# An antibody against the chromosome partitioning protein ParB

The target is the chromosome partitioning protein ParB from Alphaproteobacteria; the sequence shown may be one domain of it.

Target sequence: MMNEVLVRLDEIYVPVKLRKTLDEAEIEKIAESVMAEEAQRPVQVRQGKGRYVLISGLNQLEAVRALGEDTIQALIVQARRT

Starting antibody, heavy and light variable chains, each numbered sequentially from its first residue: VH: QVQLVQSGAEVKKPGSSVKVSCKASGGFSDDDYISWVRQAPGQGLEWMGWIRLINDNTNYAQKFQGRVIITADESSNTAYMELNSLKSEDTAVYYCAKKDEKDDYQGFYDYFAELDIWGQGTMVTVSS VL: DIVLTQTPLSLPVSLGDQASISCRSSQSHGYPKLSENLHWYLQKPGQSPKLLIYKASNRESGVPDRFSGSGSGTDFTLKISRVEAEDLGVYFCSQKKFYSPMTFGAGTKLELK

Folding the sequences together gives this model.
């Protein structure tokens, strides 16, 4: 069982390579889903230096930002060690 | 300071095509959107479309869908706007423009709402 | 498409006058982040448009403080407290929402009486 936590948007760093996944149509669809109070998937982040680093869910993040929220539900994942 | 330098004026016949270039003298950022806006003589501004450089995604105004092709060449720091099937009402000054963006990502909506860097404009005259 | 209606279309002034230009959006953006996503440009004769005000009320670098913007939602205003000769030209408002095309107002020509 992994717990969802609220993370501030300004504490999340978006890596450049992830920015290619930005999809304006998907952002709008997610924003409408949030306003309709439909269940949302949390974004995934890992702990970085000073900020969290986004692993997945950029379009979710931007939809929440567009709605004016200051926080987002996130799963904080660990970097794997082998 | 980024400057956008556009190709020179062109005179075209109806039915032909034009391709205007827009070079960034400092290069483009990966996250840049490059917009194309035109202005017919004595008229207002009309947005034609944009390209997002990181993924080459384009968005065209419905009026120009099917006639406009916006592309970019990252190796030369140049964006292009090609307009096909020219008509006399396409006579206009064509501008490229972008937001002057810092490297730090501030959110999706900060990238395309305001255009603070404009090219000098390219006059395209369509006459028979 | 979001239509921006500017009034007046022509605004004759004397130097030193106060000027006020209105931009009305055909619909609110509906998202709080975008409620002030309205920008103002000045185009002087023979020049490219130049950004003056972004996000309703923020002056672009180098823009004199006699320019001020206000508004939210559908109703936006640009004011010039004391018009100078360099302020003459055509003022445009603009906006962009998601898939909607970027649109401009028709322009307001600020000109001497």
């Amino acid at each position: 069982m992994m717990n969802e936590v609220l993370v501030r948007l300004d504490e999340i760093y978006v890596p450049v390579k992830l920015r290619k996944t930005l999809d304006e149509a998907e952002i709008e669809k997610i924003a409408e889903s949030v306003m309709a109070e439909e269940a949302q998937r949390p974004v995934q982040v890992r702990q970085g230096k000073g900020r969290y680093v986004l692993i997945s869910g950029l379009n979710q993040l931007e939809a929440v930002r567009a709605l004016g929220e200051d926080t987002i539900q996130a799963l904080i994942v660990q970097a794997r060690r082998t | 300071q980024v400057q956008l330098v556009q190709s020179g004026a062109e005179v075209k016949k109806p039915g032909s095509s034009v391709k205007v270039s827009c070079k960034a003298s400092g290069g483009f950022s990966d996250d840049d959107y490059i917009s194309w806006v035109r202005q017919a003589p004595g008229q207002g501004l009309e947005w034609m479309g944009w390209i997002r450089l990181i993924n080459d995604n384009t968005n065209y105004a419905q009026k120009f869908q099917g006639r406009v092709i916006i592309t970019a060449d990252e190796s030369s720091n140049t964006a292009y706007m090609e307009l096909n099937s020219l008509k006399s009402e396409d006579t206009a000054v064509y501008y490229c423009a972008k937001k002057d963006e810092k490297d730090d990502y501030q959110g999706f909506y900060d990238y395309f709402a305001e255009l603070d860097i404009w090219g000098q404009g390219t006059m395209v005259t369509v006459s028979s | 498409d979001i239509v921006l209606t500017q009034t007046p279309l022509s605004l004759p002034v004397s130097l030193g006058d106060q000027a006020s230009i209105s931009c009305r959006s055909s619909q609110s953006h509906g998202y709080p982040k975008l409620s002030e996503n309205l920008h103002w440009y000045l185009q002087k004769p023979g020049q490219s448009p130049k950004l003056l005000i972004y996000k309703a009320s923020n002056r672009e670098s180098g823009v004199p403080d006699r320019f001020s913007g206000s508004g939210s939602g559908t109703d936006f205003t640009l004011k010039i407290s004391r018009v100078e000769a360099e302020d003459l030209g055509v003022y445009f408002c603009s906006q962009k929402k998601f898939y909607s095309p970027m649109t401009f107002g028709a322009g307001t020509k600020l000109e001497l009486k």

The structures and binding effects described here are all computed by models; none of them is an experimental finding.

1. Can I order heavy D31S/G107D with light Y31F without worrying about losing binding? The current lead is the starting antibody. Its heavy D31, in CDR-H1, forms a salt bridge with target R19. Heavy G107, in CDR-H3, only grazes target E62 and R65. Light Y31, in CDR-L1, packs against target A31, M35 and L67.
Prediction: No, binding likely drops, and the lead stays as it is. The model finds no clear placement for the new side chains, so there are no new contacts to read. One possible cost is the extra negative charge of D107 close to E62, but three substitutions arrive together and none can be singled out.

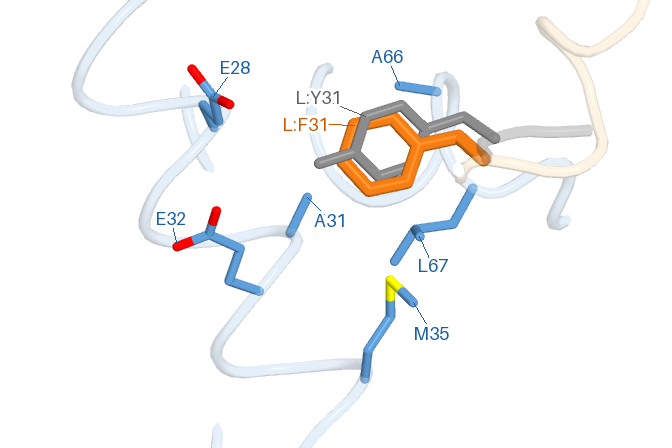
Light Y31F near target residues A31, M35, A66 and L67, with the old side chain in gray, the new one in orange and the target's residues in blue. Dashes in these pictures mark polar contacts in a single prediction; the description keeps to bonds found in a majority of the models.

2. Assuming the heavy N55Y variant were built, would it beat the current lead at binding the target? N55 sits in CDR-H2, where its side chain hydrogen-bonds to the backbone of target K20.
Prediction: Probably not; it would fall far short. The lead is unchanged. Y55 has no dependable modelled position, so its contacts cannot be described. Since this is the only substitution, the large predicted loss belongs to it. A likely reason is that a bulky aromatic ring is a poor replacement for a small, polar amide here.

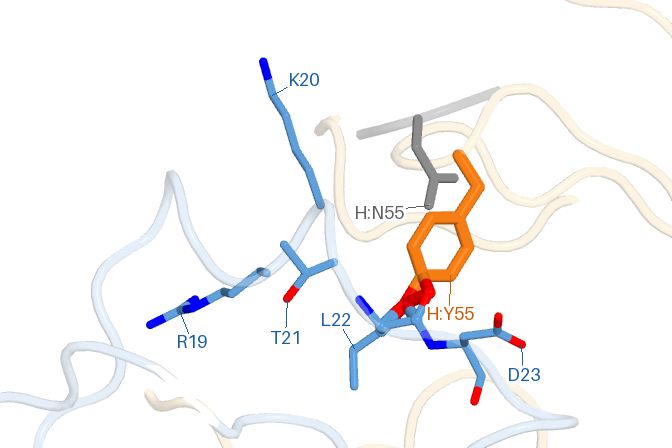
Heavy N55Y near target residues R19, K20 and L22.

3. Is heavy D30I/Q106P with light Y99F predicted to bind more strongly than the current lead? Heavy D30, in CDR-H1, just brushes target V16, and heavy Q106, in CDR-H3, just brushes target R65. Light Y99, in CDR-L3, packs against target E24 and A25.
Prediction: Yes, a gain in binding is expected, and this variant becomes the current lead. I30 now packs against V16, P106 still only brushes R65, and F99 shifts its packing to E28. Elsewhere, light K33 gains a salt bridge with target E69, while light F98 gains contact with L67 and gives up I27. Greasy I30 plausibly suits greasy V16 better than a charged aspartate does, though the gain belongs to the set of three.

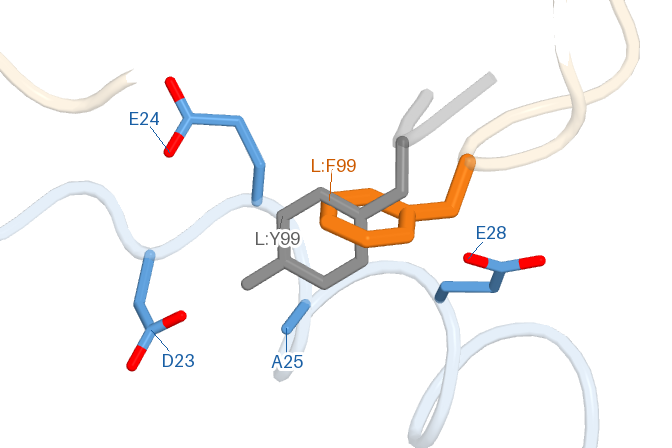
Light Y99F near target residues E24, A25 and E28.

4. Can I order heavy Y33E/R52F with light Y31I without worrying about losing binding? Heavy Y33, in CDR-H1, hydrogen-bonds to target E24. Heavy R52, in CDR-H2, hydrogen-bonds to the backbone of target R19 and packs against L22. Light Y31, in CDR-L1, now packs against target M35, L67 and E69 and hydrogen-bonds to E69.
Prediction: No, binding likely drops; the lead from round 3 remains. E33 has no lasting contact with the target, F52 keeps only L22, and I31 keeps M35 and L67 but not E69. Heavy N57 also loses its hydrogen bond to E24. Placing a negative E33 near negative E24 probably hurts, but the share owed to each substitution is unknown.

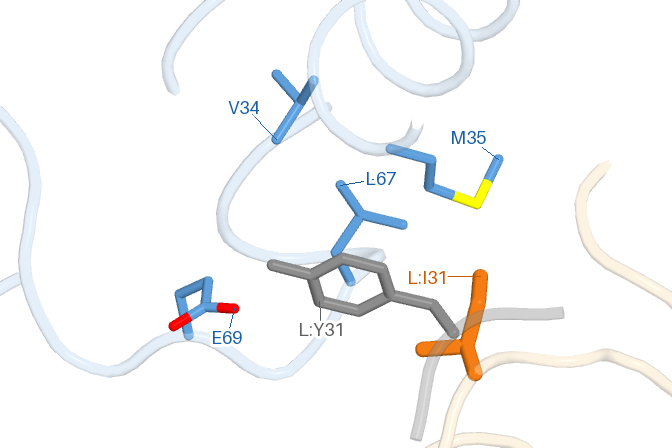
Light Y31I near target residues M35, L67 and E69.

5. Assuming the heavy G107T/F108W variant were built, would it beat the current lead at binding the target? Both positions are in CDR-H3. G107 grazes target E62 and R65. F108 packs against target L22, E24, I27 and E62, and its backbone hydrogen-bonds to E62.
Prediction: Probably not; they'd be even, so the lead is kept. T107 now packs against R65. W108 packs against E62 and A66, but loses L22, E24, I27 and the backbone hydrogen bond. Light Y31 also stops packing against E69. The new contacts may offset the lost ones, which would fit an even result.

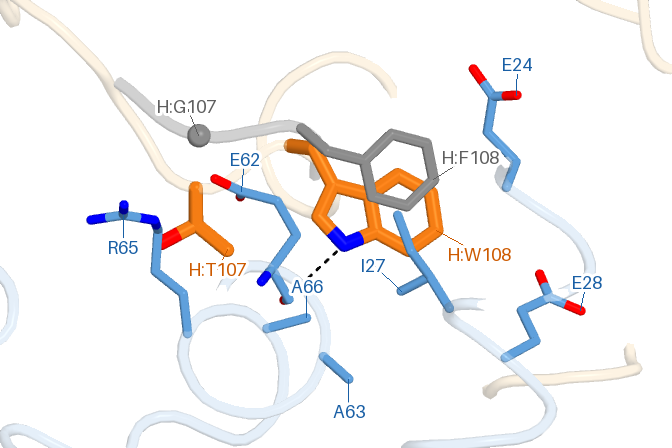
Heavy G107T and F108W near target residues E24, I27, E62, R65 and A66.

6. Is heavy I30F/N57V with light F99Y predicted to bind more strongly than the current lead? Heavy I30 packs against target V16. Heavy N57, in CDR-H2, hydrogen-bonds to target E24. Light F99 packs against target E28.
Prediction: No; binding should match that of the lead, which stays in place. F30 packs against V16 and R19, V57 has no steady contact, and Y99 packs against E28 and M35. The side chain of heavy N55 picks up a hydrogen bond to the backbone of K20, while heavy W50 stops packing against E24. Both I30 and F30 are hydrophobic, which may be why either can rest on V16.

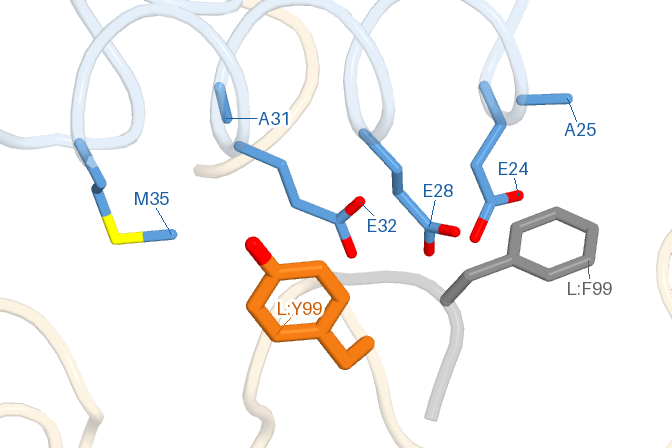
Light F99Y near target residues E28, A31 and M35.

7. Can I order heavy N57K with light E36D without worrying about losing binding? Heavy N57 hydrogen-bonds to target E24. Light E36, in CDR-L1, has no steady contact with the target.
Prediction: Yes, binding should hold steady, though with no gain, so the lead does not change. K57 forms salt bridges with D23 and E24, as its positive charge would suggest, and D36 is as idle as E36. Heavy R52 trades its hydrogen bond to the backbone of R19 for one to the backbone of L22, heavy N55 bonds to the backbone of K20, and light F98 regains I27. Light Y31, however, loses both its contacts with E69. These losses may cancel the new salt bridges.

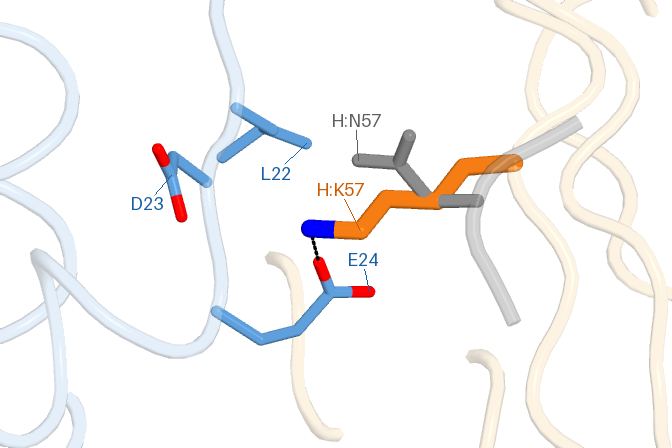
Heavy N57K near target residues L22, D23 and E24.

8. Assuming the light L34Q/E36D variant were built, would it beat the current lead at binding the target? Both residues are in CDR-L1. L34 packs against target L67, and E36 has no steady contact.
Prediction: Probably not; they'd be even, and the lead carries on. Q34 merely skims A66, and D36 again touches nothing steadily. Light F98 gains I27, but heavy N57 loses its hydrogen bond to E24 and light Y31 loses E69. The contacts look somewhat poorer overall and do not explain why predicted binding holds.

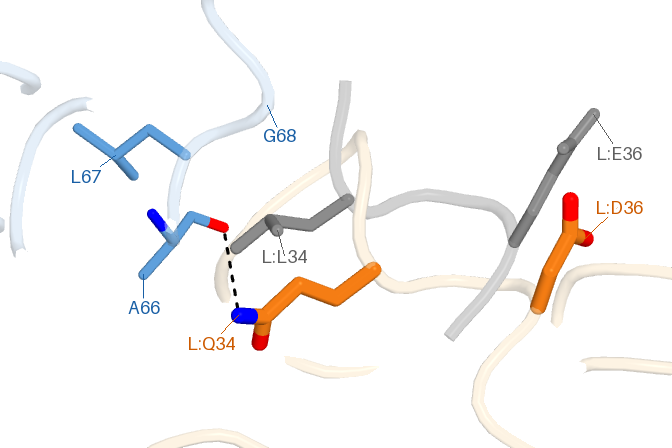
Light L34Q and E36D near target residues A66, L67 and G68.

9. Is heavy I54E/N57Y with light F98Y predicted to bind more strongly than the current lead? Heavy I54, in CDR-H2, packs against target R19 and K20. Heavy N57 hydrogen-bonds to target E24. Light F98, in CDR-L3, packs against target A31, A66 and L67.
Prediction: No, binding is expected to weaken, and the lead is retained. E54 packs against K20 alone, Y57 has no steady contact, and Y98 keeps all three of F98's neighbors. Light F99 gains A31, but heavy W50 loses E24, heavy R52 loses L22 and light Y31 loses its hydrogen bond to E69. The lost packing in the heavy chain fits the drop, though no single substitution can be blamed.

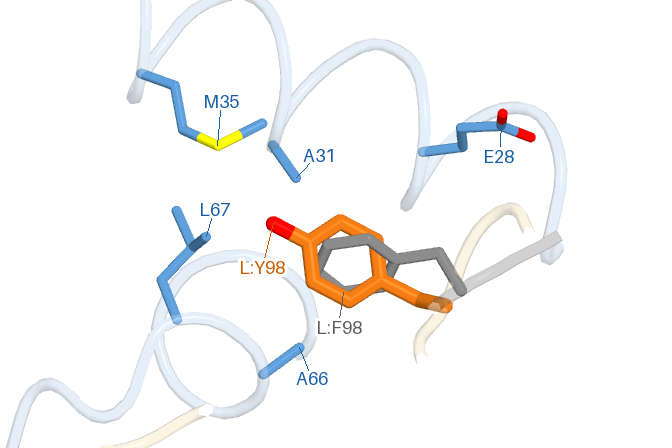
Light F98Y near target residues A31, A66 and L67.

10. Can I order light L34R/N37E without worrying about losing binding? Both lie in CDR-L1. L34 packs against target L67, while N37 has no steady contact.
Prediction: Yes, binding should improve, and this variant becomes the current lead. R34 hydrogen-bonds to the backbone of R65 and A66 and packs against A66. E37 still has no steady contact, and light Y31 loses E69. The long, polar arginine probably helps by bonding to the target's backbone, but N37E came with it and its effect is not separated.

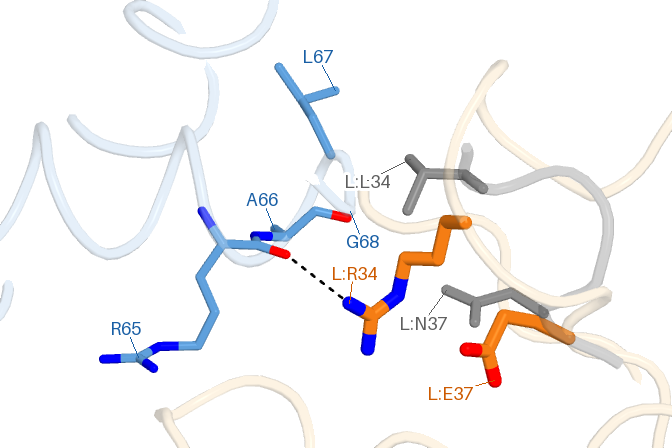
Light L34R and N37E near target residues R65, A66 and L67.

11. Assuming the heavy W50L/R52G variant were built, would it beat the current lead at binding the target? Both are in CDR-H2. W50 packs against target E24. R52 hydrogen-bonds to the backbone of target R19, packs against L22 and now forms a salt bridge with E24.
Prediction: Probably not; they'd be even, and the lead stands. Neither L50 nor G52 has a steady contact, and heavy Y33 loses its hydrogen bond to E24. So much lost contact would suggest a decline, and the contacts do not explain why none is predicted.

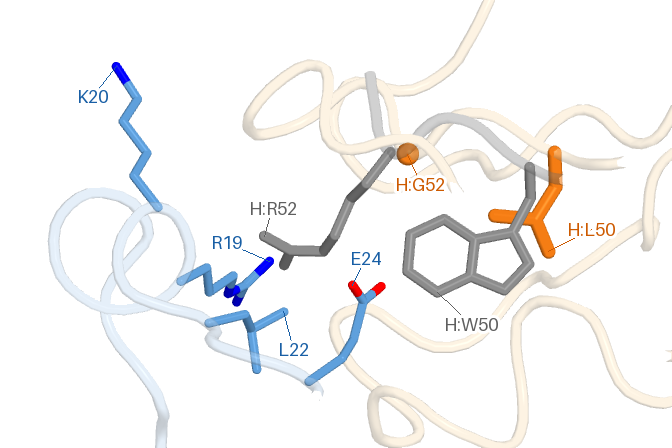
Heavy W50L and R52G near target residues R19, L22 and E24.

12. Is heavy D31S with light F98L predicted to bind more strongly than the current lead? Heavy D31 forms a salt bridge with target R19, and light F98 packs against target A66.
Prediction: No; binding should match that of the lead, which is kept. S31 hydrogen-bonds to R19, and L98 still packs against A66. Heavy N59 gains a hydrogen bond to E24 as heavy Y33 loses its own, and heavy R52 moves its bond from the backbone of R19 to that of L22. Serine is polar and leucine is hydrophobic, so each plausibly preserves part of the original chemistry.

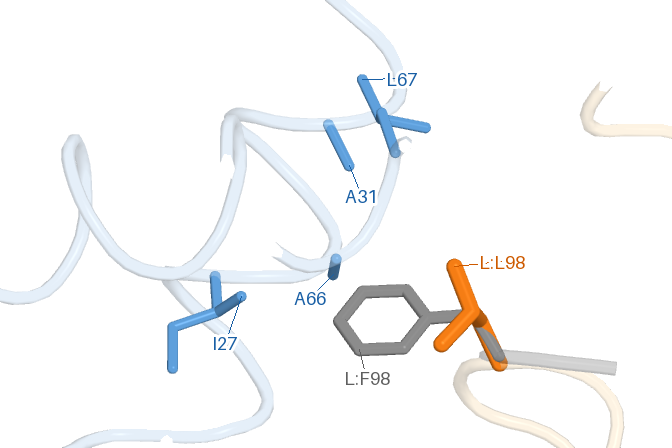
Light F98L near target residues I27, A31, A66 and L67.

13. Can I order heavy R52L/N55Y/G107D without worrying about losing binding? R52 hydrogen-bonds to the backbone of target R19, packs against L22 and forms a salt bridge with E24. N55 hydrogen-bonds to the backbone of target K20. G107 grazes target E62 and R65.
Prediction: No, binding likely drops, and by a wide margin; the lead is untouched. The model gives no trustworthy position for the new side chains. N55Y alone brought a large predicted loss in round 2, so it probably accounts for much of this one. What R52L and G107D add cannot be told.

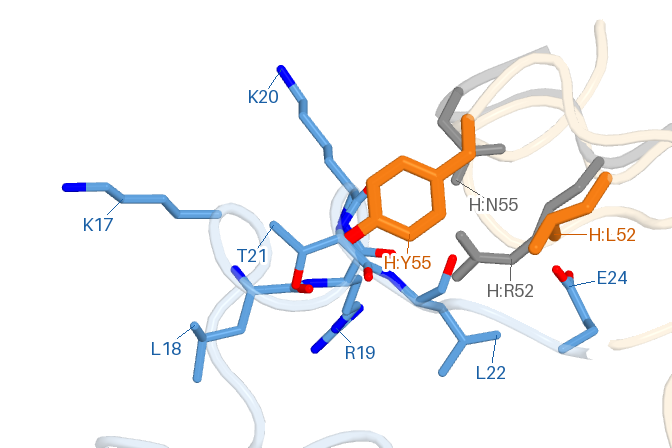
Heavy R52L and N55Y, with the variant laid onto the earlier design's pose, near target residues R19, K20, L22 and E24.

14. Assuming the heavy F108I variant were built, would it beat the current lead at binding the target? F108, in CDR-H3, packs against target L22, E24, I27 and E62, and its backbone hydrogen-bonds to E62.
Prediction: Most likely, yes, and it becomes the current lead. I108 keeps L22, E62 and the backbone bond, but gives up E24 and I27. Around it, heavy Y33 packs against E24, heavy Y109 packs against A66 and the backbone of heavy P106 hydrogen-bonds to R65. Heavy D104 loses a salt bridge with R51, and light R34 loses its bond to the backbone of R65. As the only substitution, F108I earns the predicted gain; a smaller hydrophobic side chain may let its neighbors make better contact.

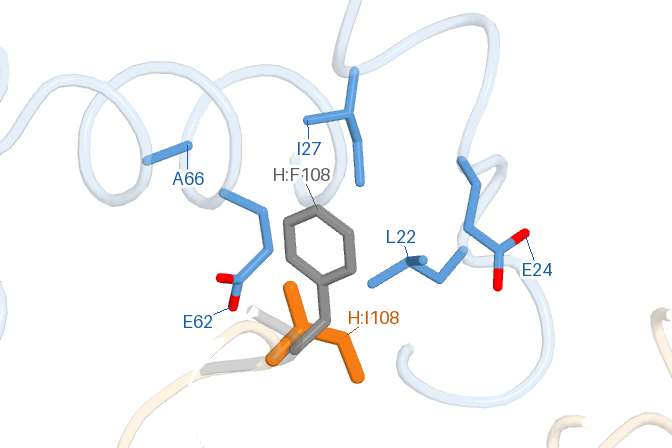
Heavy F108I near target residues L22, E24, I27 and E62.

15. Is heavy F112Q predicted to bind more strongly than the current lead? F112 is in CDR-H3 and has no steady contact with the target.
Prediction: No, binding is expected to weaken, and the lead remains. Q112 only skims E24. Heavy R52 gains a salt bridge with E24, and light R34 gains the backbone of R65 and packing against L67. In exchange, heavy N55 loses the backbone of K20, heavy D104 loses its salt bridge with R19, and heavy P106 loses its backbone bond to R65. Because F112 barely meets the target, its value is probably indirect.

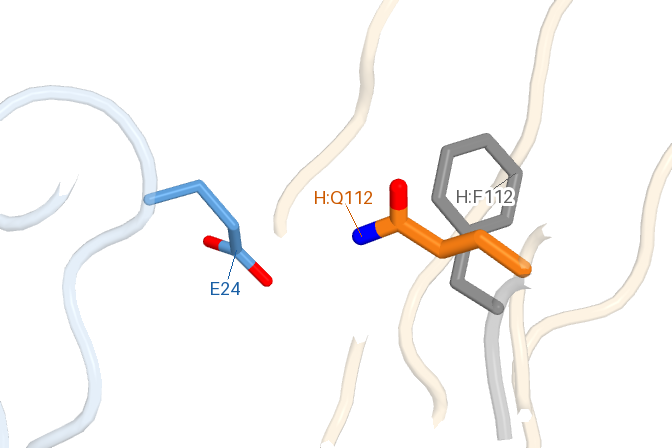
Heavy F112Q near target residue E24.

16. Can I order heavy I108V/Y109F with light E36D without worrying about losing binding? Heavy I108 packs against target L22 and E62, with a backbone hydrogen bond to E62. Heavy Y109, also in CDR-H3, packs against target A66. Light E36 has no steady contact.
Prediction: Yes, binding should improve, and this variant takes over as the current lead. V108 and F109 keep the contacts of the residues they replace, and D36 remains idle. The listed contacts therefore do not explain the gain, and it cannot be assigned to any one of the three.

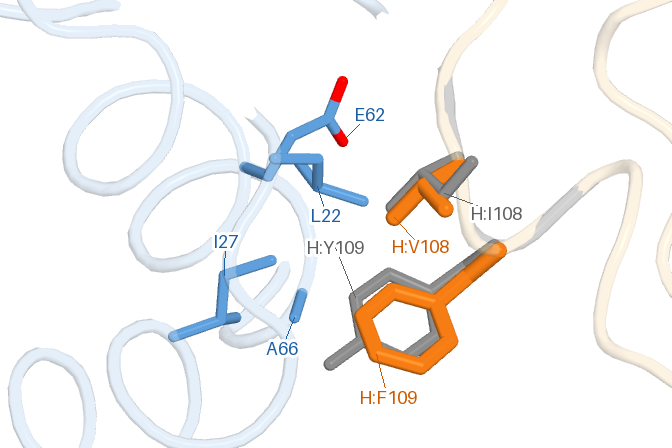
Heavy I108V and Y109F near target residues L22, I27, E62 and A66.

The overall best design is the round 16 variant, which is predicted to bind far better than the starting antibody. Its heavy and light chains: VH: QVQLVQSGAEVKKPGSSVKVSCKASGGFSIDDYISWVRQAPGQGLEWMGWIRLINDNTNYAQKFQGRVIITADESSNTAYMELNSLKSEDTAVYYCAKKDEKDDYPGVFDYFAELDIWGQGTMVTVSS VL: DIVLTQTPLSLPVSLGDQASISCRSSQSHGYPKRSDELHWYLQKPGQSPKLLIYKASNRESGVPDRFSGSGSGTDFTLKISRVEAEDLGVYFCSQKKFFSPMTFGAGTKLELK

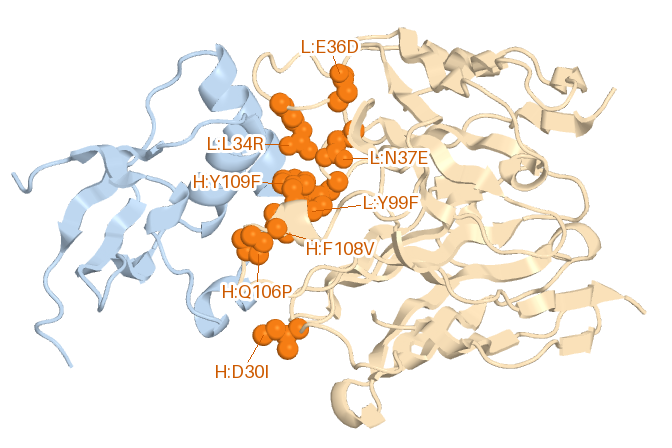
The whole final complex, with the target in pale blue, the binder in pale orange and the side chains that differ from the start as orange spheres.

What does this target want from a binder? The predictions most clearly favor keeping heavy N55, a small polar residue that bonds to the backbone of target K20; tyrosine there is costly even alone. At heavy 108 they favor a compact hydrophobic residue against target L22 and E62: isoleucine beats phenylalanine on its own, and valine appears in the best design. Heavy F112 also looks worth keeping despite its lack of steady target contact.

Other lessons rest on combined substitutions and are less certain. Heavy 30 seems to suit a hydrophobic residue facing target V16. Light 34 seems to suit arginine, which can reach the target's backbone near A66, whereas glutamine merely holds even. Light 98 accepts phenylalanine or leucine against A66, and light 99 accepts phenylalanine or tyrosine.

Some contacts look more replaceable than they first appear. Serine stands in for heavy D31 opposite target R19 in one even round, though it also appears in the weaker variant of round 1. Heavy N57 becomes valine or lysine in even rounds, and heavy W50 and R52 are lost together without a predicted penalty.

As for what to avoid, acidic residues at heavy 33, 54 and 107 occur only in variants predicted to be weaker, as do phenylalanine and isoleucine at light 31. Each of these came with other changes, so treat them as cautions, not rules.